The target was a DUF5659 domain-containing protein from Candidatus Roizmanbacteria, possibly a single domain of a longer chain.

Target sequence: MKTDTIKTSELYTTTDLTTAVTLSLFFPIEAIDKTNPNKAFFLFKRTDNFDQVLETFWRRQLKIEPQAFSAQMKAIKTRLYWEK

Its site was largely helical, with a hydrophobic patch beside a polar, partly charged surface. The binder was a nanobody, numbered here sequentially along its chain.

Starting nanobody: QVQLVESGGGLVQAGGSLRLSCAASGSIYFILTMGWYRQAPGKQREVVATSKSTGSTNYADSVKGRFTISRDNDKNTVDLQMNNLKPEDTADYYCRATILGLGGPEPDYWGQGTQVTVSS

Co-folded model of the target and the binder:
């Protein structure tokens, strides 16, 4: 059985929608923290595979099919609208 | 569907060098980790060297300073340069890869292996 290693005390948090949508194509969003009514915080579990994808994204080397990105963006925006 | 094919194994005298290569082919979106494992007769399979997509590498203590892993992300290959070979390096060498798909990492893929024999 192969699983990612998870540090129970470590989460990656972002308020950047493009980043959150991109990462959510590969990893589940663990939570969306909307305690601040003006800004949603997207939380992801940090694993070795997650960190590799995140670093690839920061290095501008992560390639994404554009219709998949657009569809995920719409889905996340709809989720934010309907979750009060 | 992904296949890993190893090459470069063979018979070499102690102190010699050998270069293994592994090519990944098929429907590949992005390769996260590639690496080399080995299994000697009667022993458990052990990690030899790994290379992450970020360029980070890791080596087993028994091969540090003698083996060098290198990776070509454009060709989807990973090579293992083995220098100063010793009889205890005799084993079947296997390539392993972790591949990213939409929906996350897929279960790891393994090659069929290539035999390395080091004689004195």

Every structure and binding effect described here was computed, and none was measured.

Initially, the binder's CDR1 reached target Phe26, Asn49, Gln52, Thr56 and Lys63. CDR2 lay along the target helix bearing Asp48 and Gln52, while CDR3 met target Leu25, Phe26 and Phe27. Each trial was made from the best design so far, the parent.

The first trial, p.Tyr29Trp + p.Leu100Phe + p.Pro105Asn, sharply decreased predicted affinity. Binder Tyr29 and Leu100 had both rested against target Phe26, and Pro105 against target Phe27 and Asn49. The model could not place the variant reliably, but larger rings and the loss of a rigid proline may have spoiled that fit.

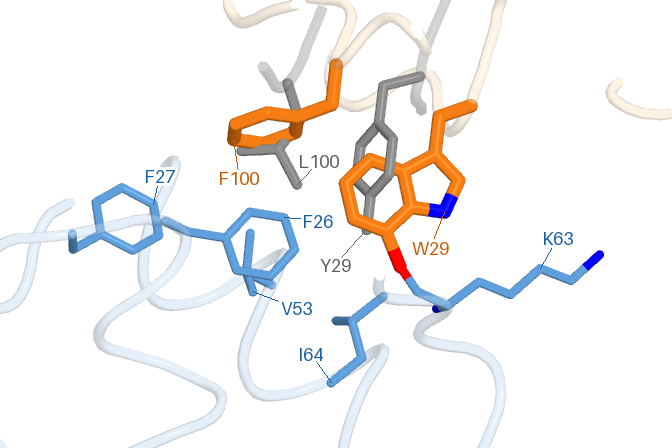
Changes p.Tyr29Trp and p.Leu100Phe near target Phe26, Val53 and Lys63, with old side chains gray, new ones orange and target residues blue. In every panel, a dashed line is a polar contact in that particular model; the text goes by what most predictions agree on, which may be fewer bonds.

With p.Tyr29Asp + p.Thr54Ile + p.Gly101Ala, the nanobody was less likely to bind, by the model. In CDR2, Thr54 had lain against target Gln52 and Glu55, with a backbone hydrogen bond to Arg59. Isoleucine may have suited that polar surface poorly, though no dependable complex emerged to show it.

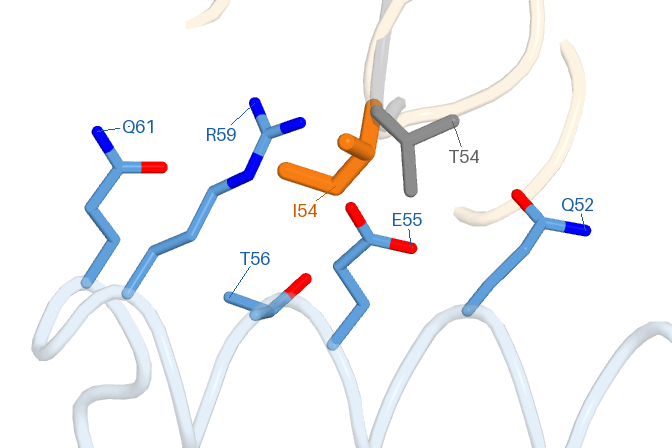
Change p.Thr54Ile beside target Gln52, Glu55 and Arg59.

Next, p.Lys52Arg + p.Gly104Thr + p.Asp108Tyr underperformed in silico. Binder Lys52 had formed a salt bridge with target Asp48, and Gly104 a main-chain hydrogen bond with target Phe26. Arginine kept the charge, but threonine may have restricted a backbone that needed glycine's freedom. The new pose was uncertain.

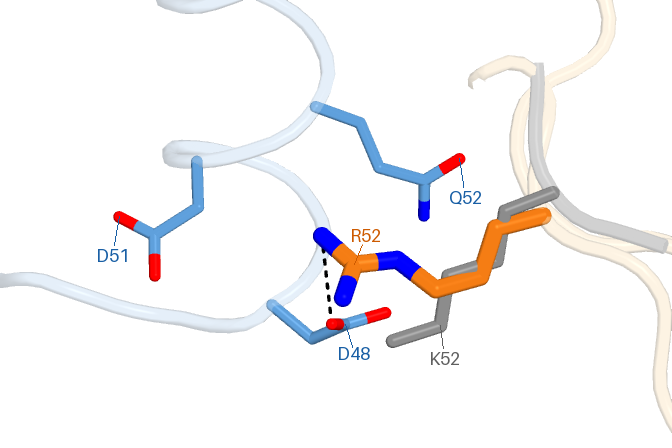
Change p.Lys52Arg with target Asp48, Asp51 and Gln52.

The combination p.Leu32Phe + p.Arg96Asn + p.Leu102Glu was predicted to diminish binding greatly. In CDR1, Leu32 had fitted against target Asn49 and Gln52, while Leu102 in CDR3 covered target Phe26. No reliable pose resulted, although a carboxylate would be an unlikely partner for that aromatic ring.

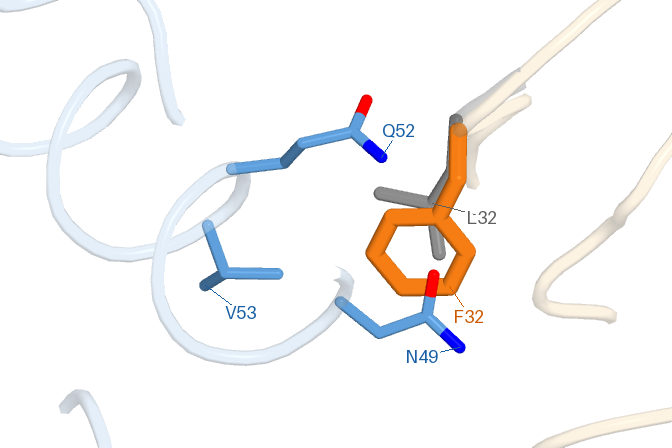
Change p.Leu32Phe, overlaid on the parent's pose, near target Asn49 and Gln52.

Then came p.Leu32Ser + p.Thr54Ser + p.Arg96Tyr, far inferior by the score. Both serines trimmed side chains that had touched target Gln52, whereas binder Arg96 had no lasting contact. Lost packing was a plausible cause, but the binding geometry remained unresolved.

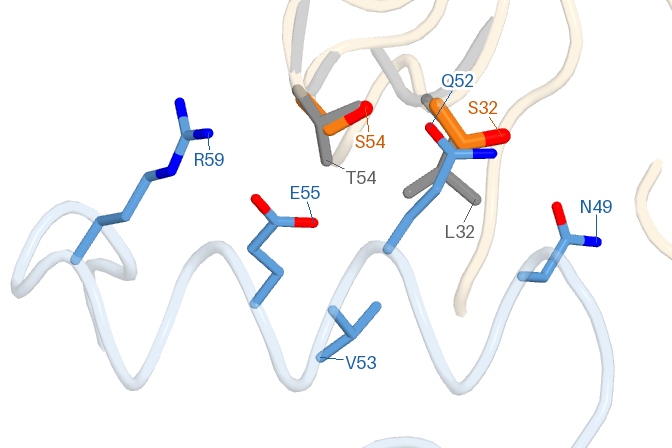
Changes p.Thr54Ser and p.Leu32Ser, overlaid on the parent's pose, around target Asn49, Gln52 and Glu55.

For p.Leu32Ile + p.Ser53Glu + p.Leu100Glu, predicted affinity decreased steeply. Binder Ser53 had hydrogen-bonded to target Gln52, and Leu100 had nestled against target Phe26 and Val53. The variant found no convincing pose, perhaps because one new negative charge faced hydrophobic residues and the other approached an already acidic helix.

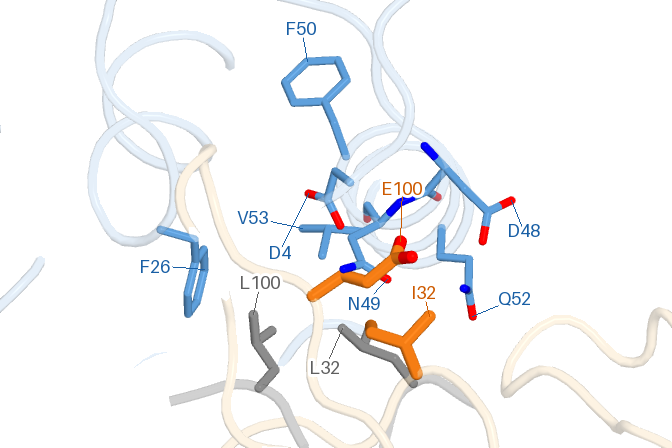
Changes p.Leu100Glu and p.Leu32Ile, overlaid on the parent's pose, near target Phe26, Asn49 and Val53.

The model judged p.Tyr29Phe + p.Thr54Ser + p.Thr98Glu much less likely to bind. Phenylalanine lacked the hydroxyl of binder Tyr29, the likely donor in its hydrogen bond to the backbone of target Lys63. Position 54 also lost a methyl group, and a charge replaced Thr98, which had grazed target Asn49. Without a trustworthy complex, these effects could not be separated.

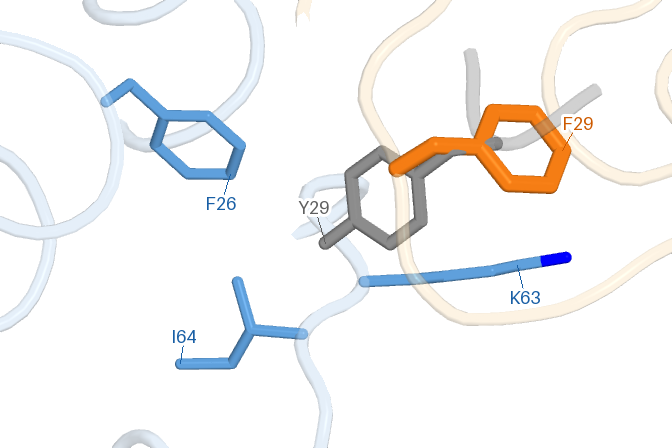
Change p.Tyr29Phe beside target Phe26 and Lys63.

In the next trial, p.Thr54Tyr + p.Gly103Tyr + p.Pro105Glu underperformed in silico. Binder Gly103 had bonded backbone to backbone with target Leu25. Replacing it and nearby Pro105 may have reshaped CDR3, while tyrosine added considerable bulk in CDR2. The model settled on no clear arrangement.

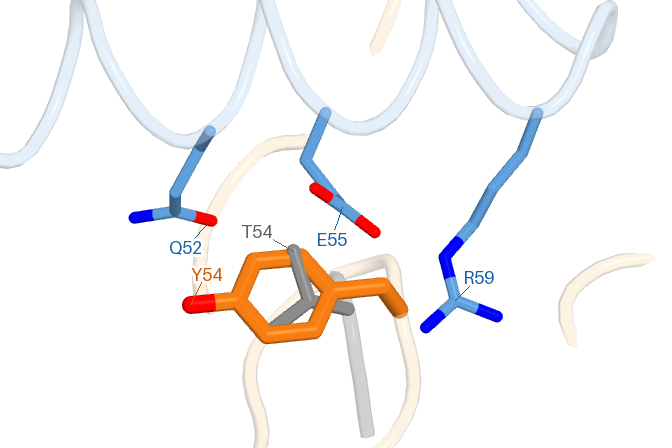
Change p.Thr54Tyr with target Gln52, Glu55 and Arg59.

With p.Leu32Ala + p.Thr54Pro + p.Gly101Arg, predicted affinity was essentially unchanged. Binder Ala32 only brushed target Asn49 and Gln52, but Pro54 lay against target Gln52, Glu55, Thr56 and Arg59. The nanobody shifted, bringing its Phe30 onto target Phe26, Gln52 and Val53. It lost hydrogen bonds from Ser53 and Gly104, along with Leu100's contact with target Val53. Gains and losses apparently balanced, and the parent was retained.

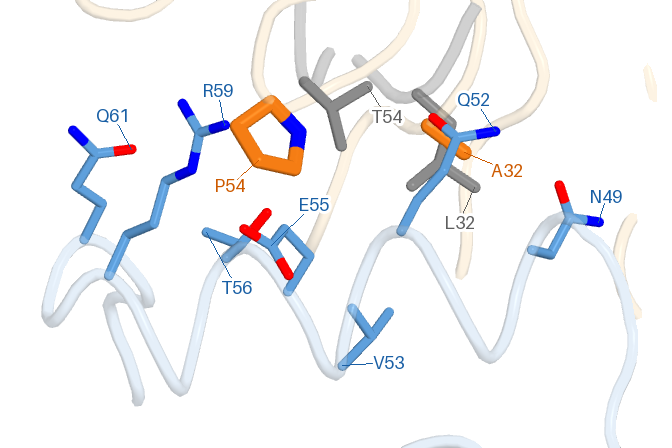
Changes p.Thr54Pro and p.Leu32Ala near target Asn49, Gln52, Thr56 and Arg59.

The set p.Leu100Met + p.Gly104Met + p.Asp108Glu was inferior by the score. Binder Leu100 and Gly104 had both engaged target Phe26, while Asp108 had no steady partner. Methionine preserved hydrophobicity at position 100 but altered its shape, and at 104 it may have crowded the loop. No firm pose was available to check this.

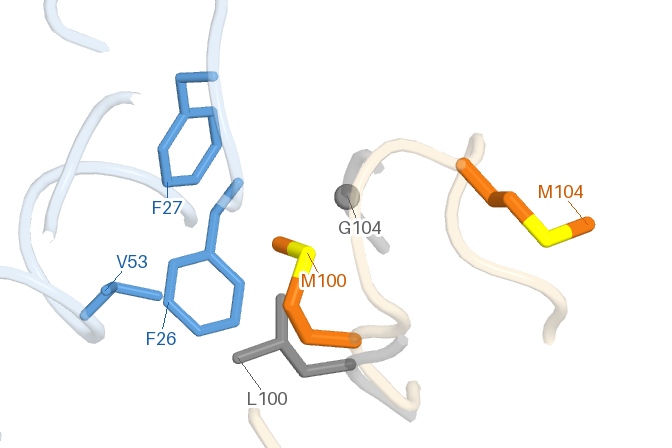
Changes p.Leu100Met and p.Gly104Met by target Phe26, Phe27 and Val53.

The changes p.Ser53Ala + p.Ser56Arg + p.Gly101Arg were predicted to boost binding, and all three passed into a new parent. Binder Ala53 gave up serine's side-chain hydrogen bond to target Gln52 but kept the backbone one. Arg56 made no persistent contact, and Arg101, like the glycine before it, only skimmed target Phe26. These contacts did not explain the gain, though they suggested that the serine hydroxyl was dispensable.

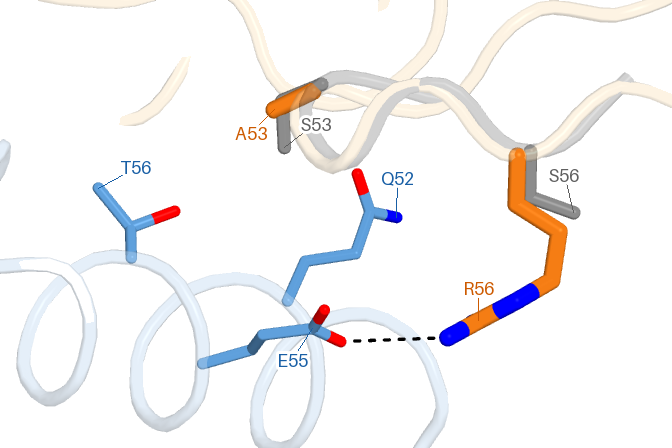
Changes p.Ser53Ala and p.Ser56Arg near target Gln52, Glu55 and Thr56.

On this parent, p.Tyr29Phe + p.Leu32Ala + p.Thr54Pro markedly decreased predicted affinity. The replaced residues had met target Phe26, Asn49 and the surface around Gln52, and the variant could not be positioned with confidence. The same alanine and proline had appeared in a neutral trial, so either Phe29 or the altered CDR2 may have tipped the balance.

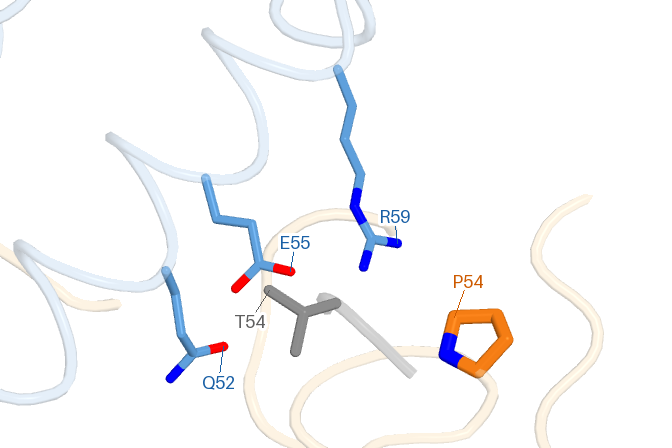
Change p.Thr54Pro, overlaid on the parent's pose, beside target Gln52, Glu55 and Arg59.

Next, p.Phe30Ala + p.Thr98Val + p.Arg101Leu underperformed badly in silico. Binder Phe30 had leaned on target Thr56, whereas alanine held no steady contact, and the pose moved. Positions 98 and 101 stayed marginal, near target Asn49 and Phe26 respectively. Removing the ring was the most visible cause, though it was not tested alone.

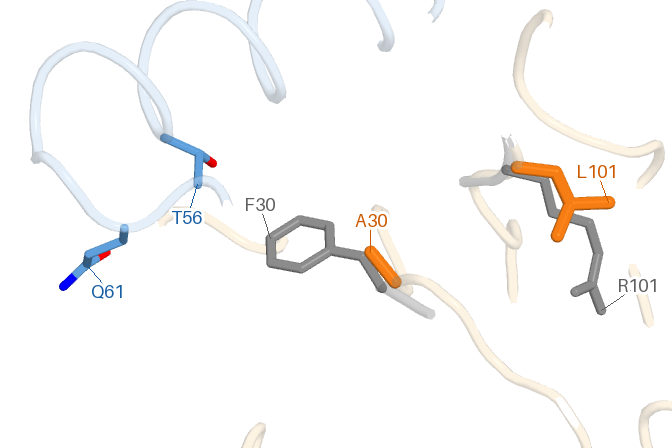
Changes p.Phe30Ala and p.Arg101Leu, shown with target Thr56 and Gln61.

Carrying p.Lys52Arg + p.Thr54Ser + p.Arg56Asn, the nanobody was far less likely to bind, by the model. Binder Arg52 preserved both the salt bridge to target Asp48 and the packing on Gln52. Ser54, however, scarcely reached target Glu55 and Arg59, losing threonine's packing and backbone hydrogen bond. That probably mattered, although position 56, still out of contact, also lost its charge.

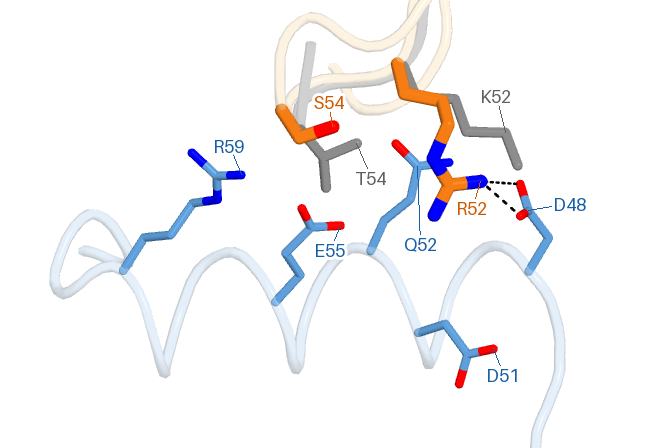
Changes p.Lys52Arg and p.Thr54Ser along target Asp48, Gln52, Glu55 and Arg59.

With p.Tyr29Asp + p.Glu106Thr + p.Pro107Tyr, predicted affinity increased greatly, and this variant became the parent. Binder Asp29 only grazed target Phe26 and Lys63, giving up tyrosine's packing and hydrogen bond. Thr106 lightly touched target Asn49, and Tyr107 made no lasting contact. Meanwhile, binder Phe30 spread onto target Phe26, Gln52 and Val53, as Thr33 lost its hydrogen bond to target Gln52 and Leu100 left target Val53.

Better burial of Phe30 may have helped, but similar contacts had arisen in the neutral trial. Asp29 had also featured in an earlier loss, so no single change could take the credit.

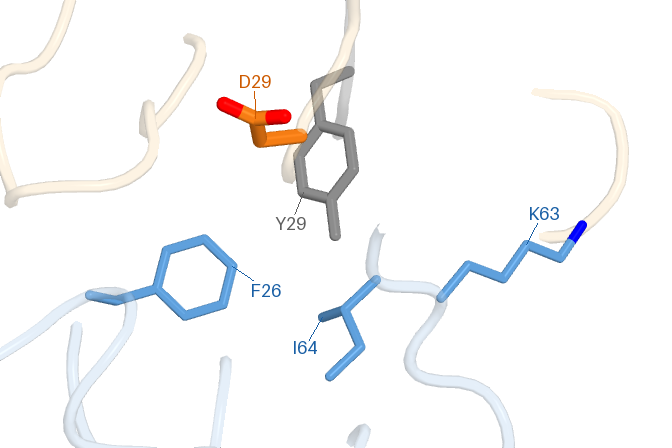
Change p.Tyr29Asp next to target Phe26 and Lys63.

Then p.Ala53Leu + p.Thr54Ser + p.Gly104Leu proved greatly inferior by the score. Binder Leu53 kept the backbone bond to target Gln52, Leu104 stayed peripheral, and Ser54 again lost threonine's packing. Although binder Thr33 regained its hydrogen bond, Phe30 withdrew from target Gln52, Val53 and Thr56. This suggested that the packing was worth more than that polar contact.

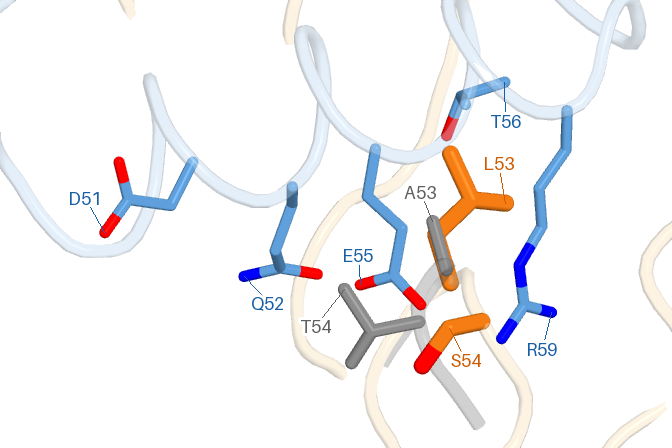
Changes p.Thr54Ser and p.Ala53Leu near target Gln52, Glu55 and Thr56.

The trial of p.Lys52Leu + p.Leu100Ile + p.Leu102Met was predicted to diminish binding severely. Binder Ile100 still met target Phe26 and Phe27, and Met102 kept target Leu25 and Phe26 while adding Ala68. Leu52 still touched target Gln52 but could not pair with Asp48, making the missing salt bridge the likeliest explanation.

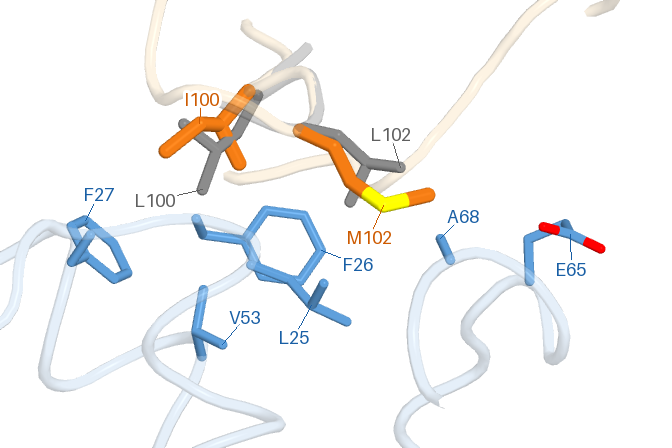
Changes p.Leu102Met and p.Leu100Ile against target Leu25, Phe26, Phe27 and Ala68.

The variant p.Leu32Tyr + p.Lys52His + p.Gly104Met underperformed heavily in silico. Tyrosine put a large ring where binder Leu32 had fitted target Asn49 and Gln52. Histidine, shorter than lysine and mostly uncharged, was probably a poor partner for target Asp48. Gly104 had been only in slight contact, and the new pose was too uncertain to interpret.

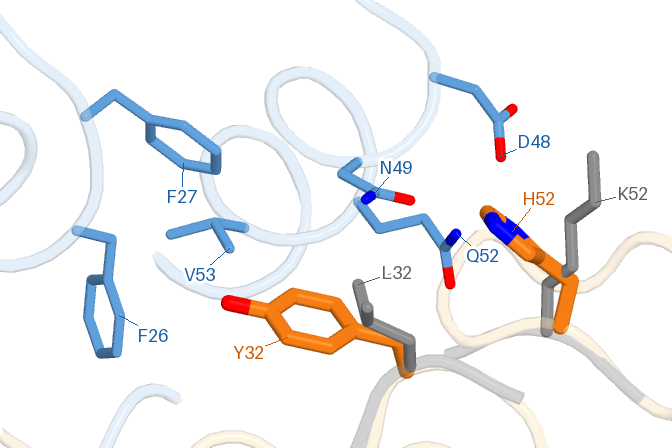
Changes p.Leu32Tyr and p.Lys52His, overlaid on the parent's pose, near target Asp48, Asn49 and Gln52.

The best design overall therefore carried p.Tyr29Asp + p.Ser53Ala + p.Ser56Arg + p.Gly101Arg + p.Glu106Thr + p.Pro107Tyr. It was far superior to the start by the score, with a confidently modelled interface.

Final nanobody: QVQLVESGGGLVQAGGSLRLSCAASGSIDFILTMGWYRQAPGKQREVVATSKATGRTNYADSVKGRFTISRDNDKNTVDLQMNNLKPEDTADYYCRATILRLGGPTYDYWGQGTQVTVSS

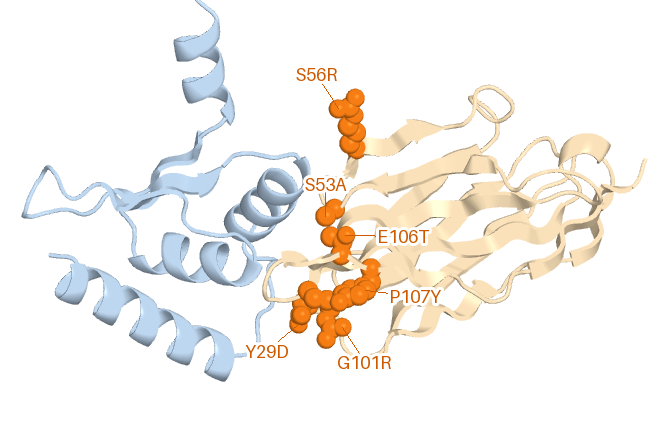
The final complex, with the target pale blue, the binder pale orange and side chains that differ from the start as orange spheres.

Since changes always came in groups, lessons about single positions remained inferences. The predictions favored an aromatic ring at binder position 30, set among target Phe26, Gln52, Val53, Thr56 and Leu62. They also favored leucines at 100 and 102 over the target's Leu25–Phe27 patch, with Gly103 bonding to the backbone of target Leu25. Along the polar helix, they preferred binder Leu32 against target Asn49 and Gln52, Lys52 paired with target Asp48, a small residue at 53 bonding through its backbone to target Gln52, and Thr54 against target Gln52 and Glu55.

The predictions argued against acidic side chains on the hydrophobic patch, large rings at binder position 32, serine at 54, replacement of Gly104, and loss of either the Phe30 ring or the charge at 52.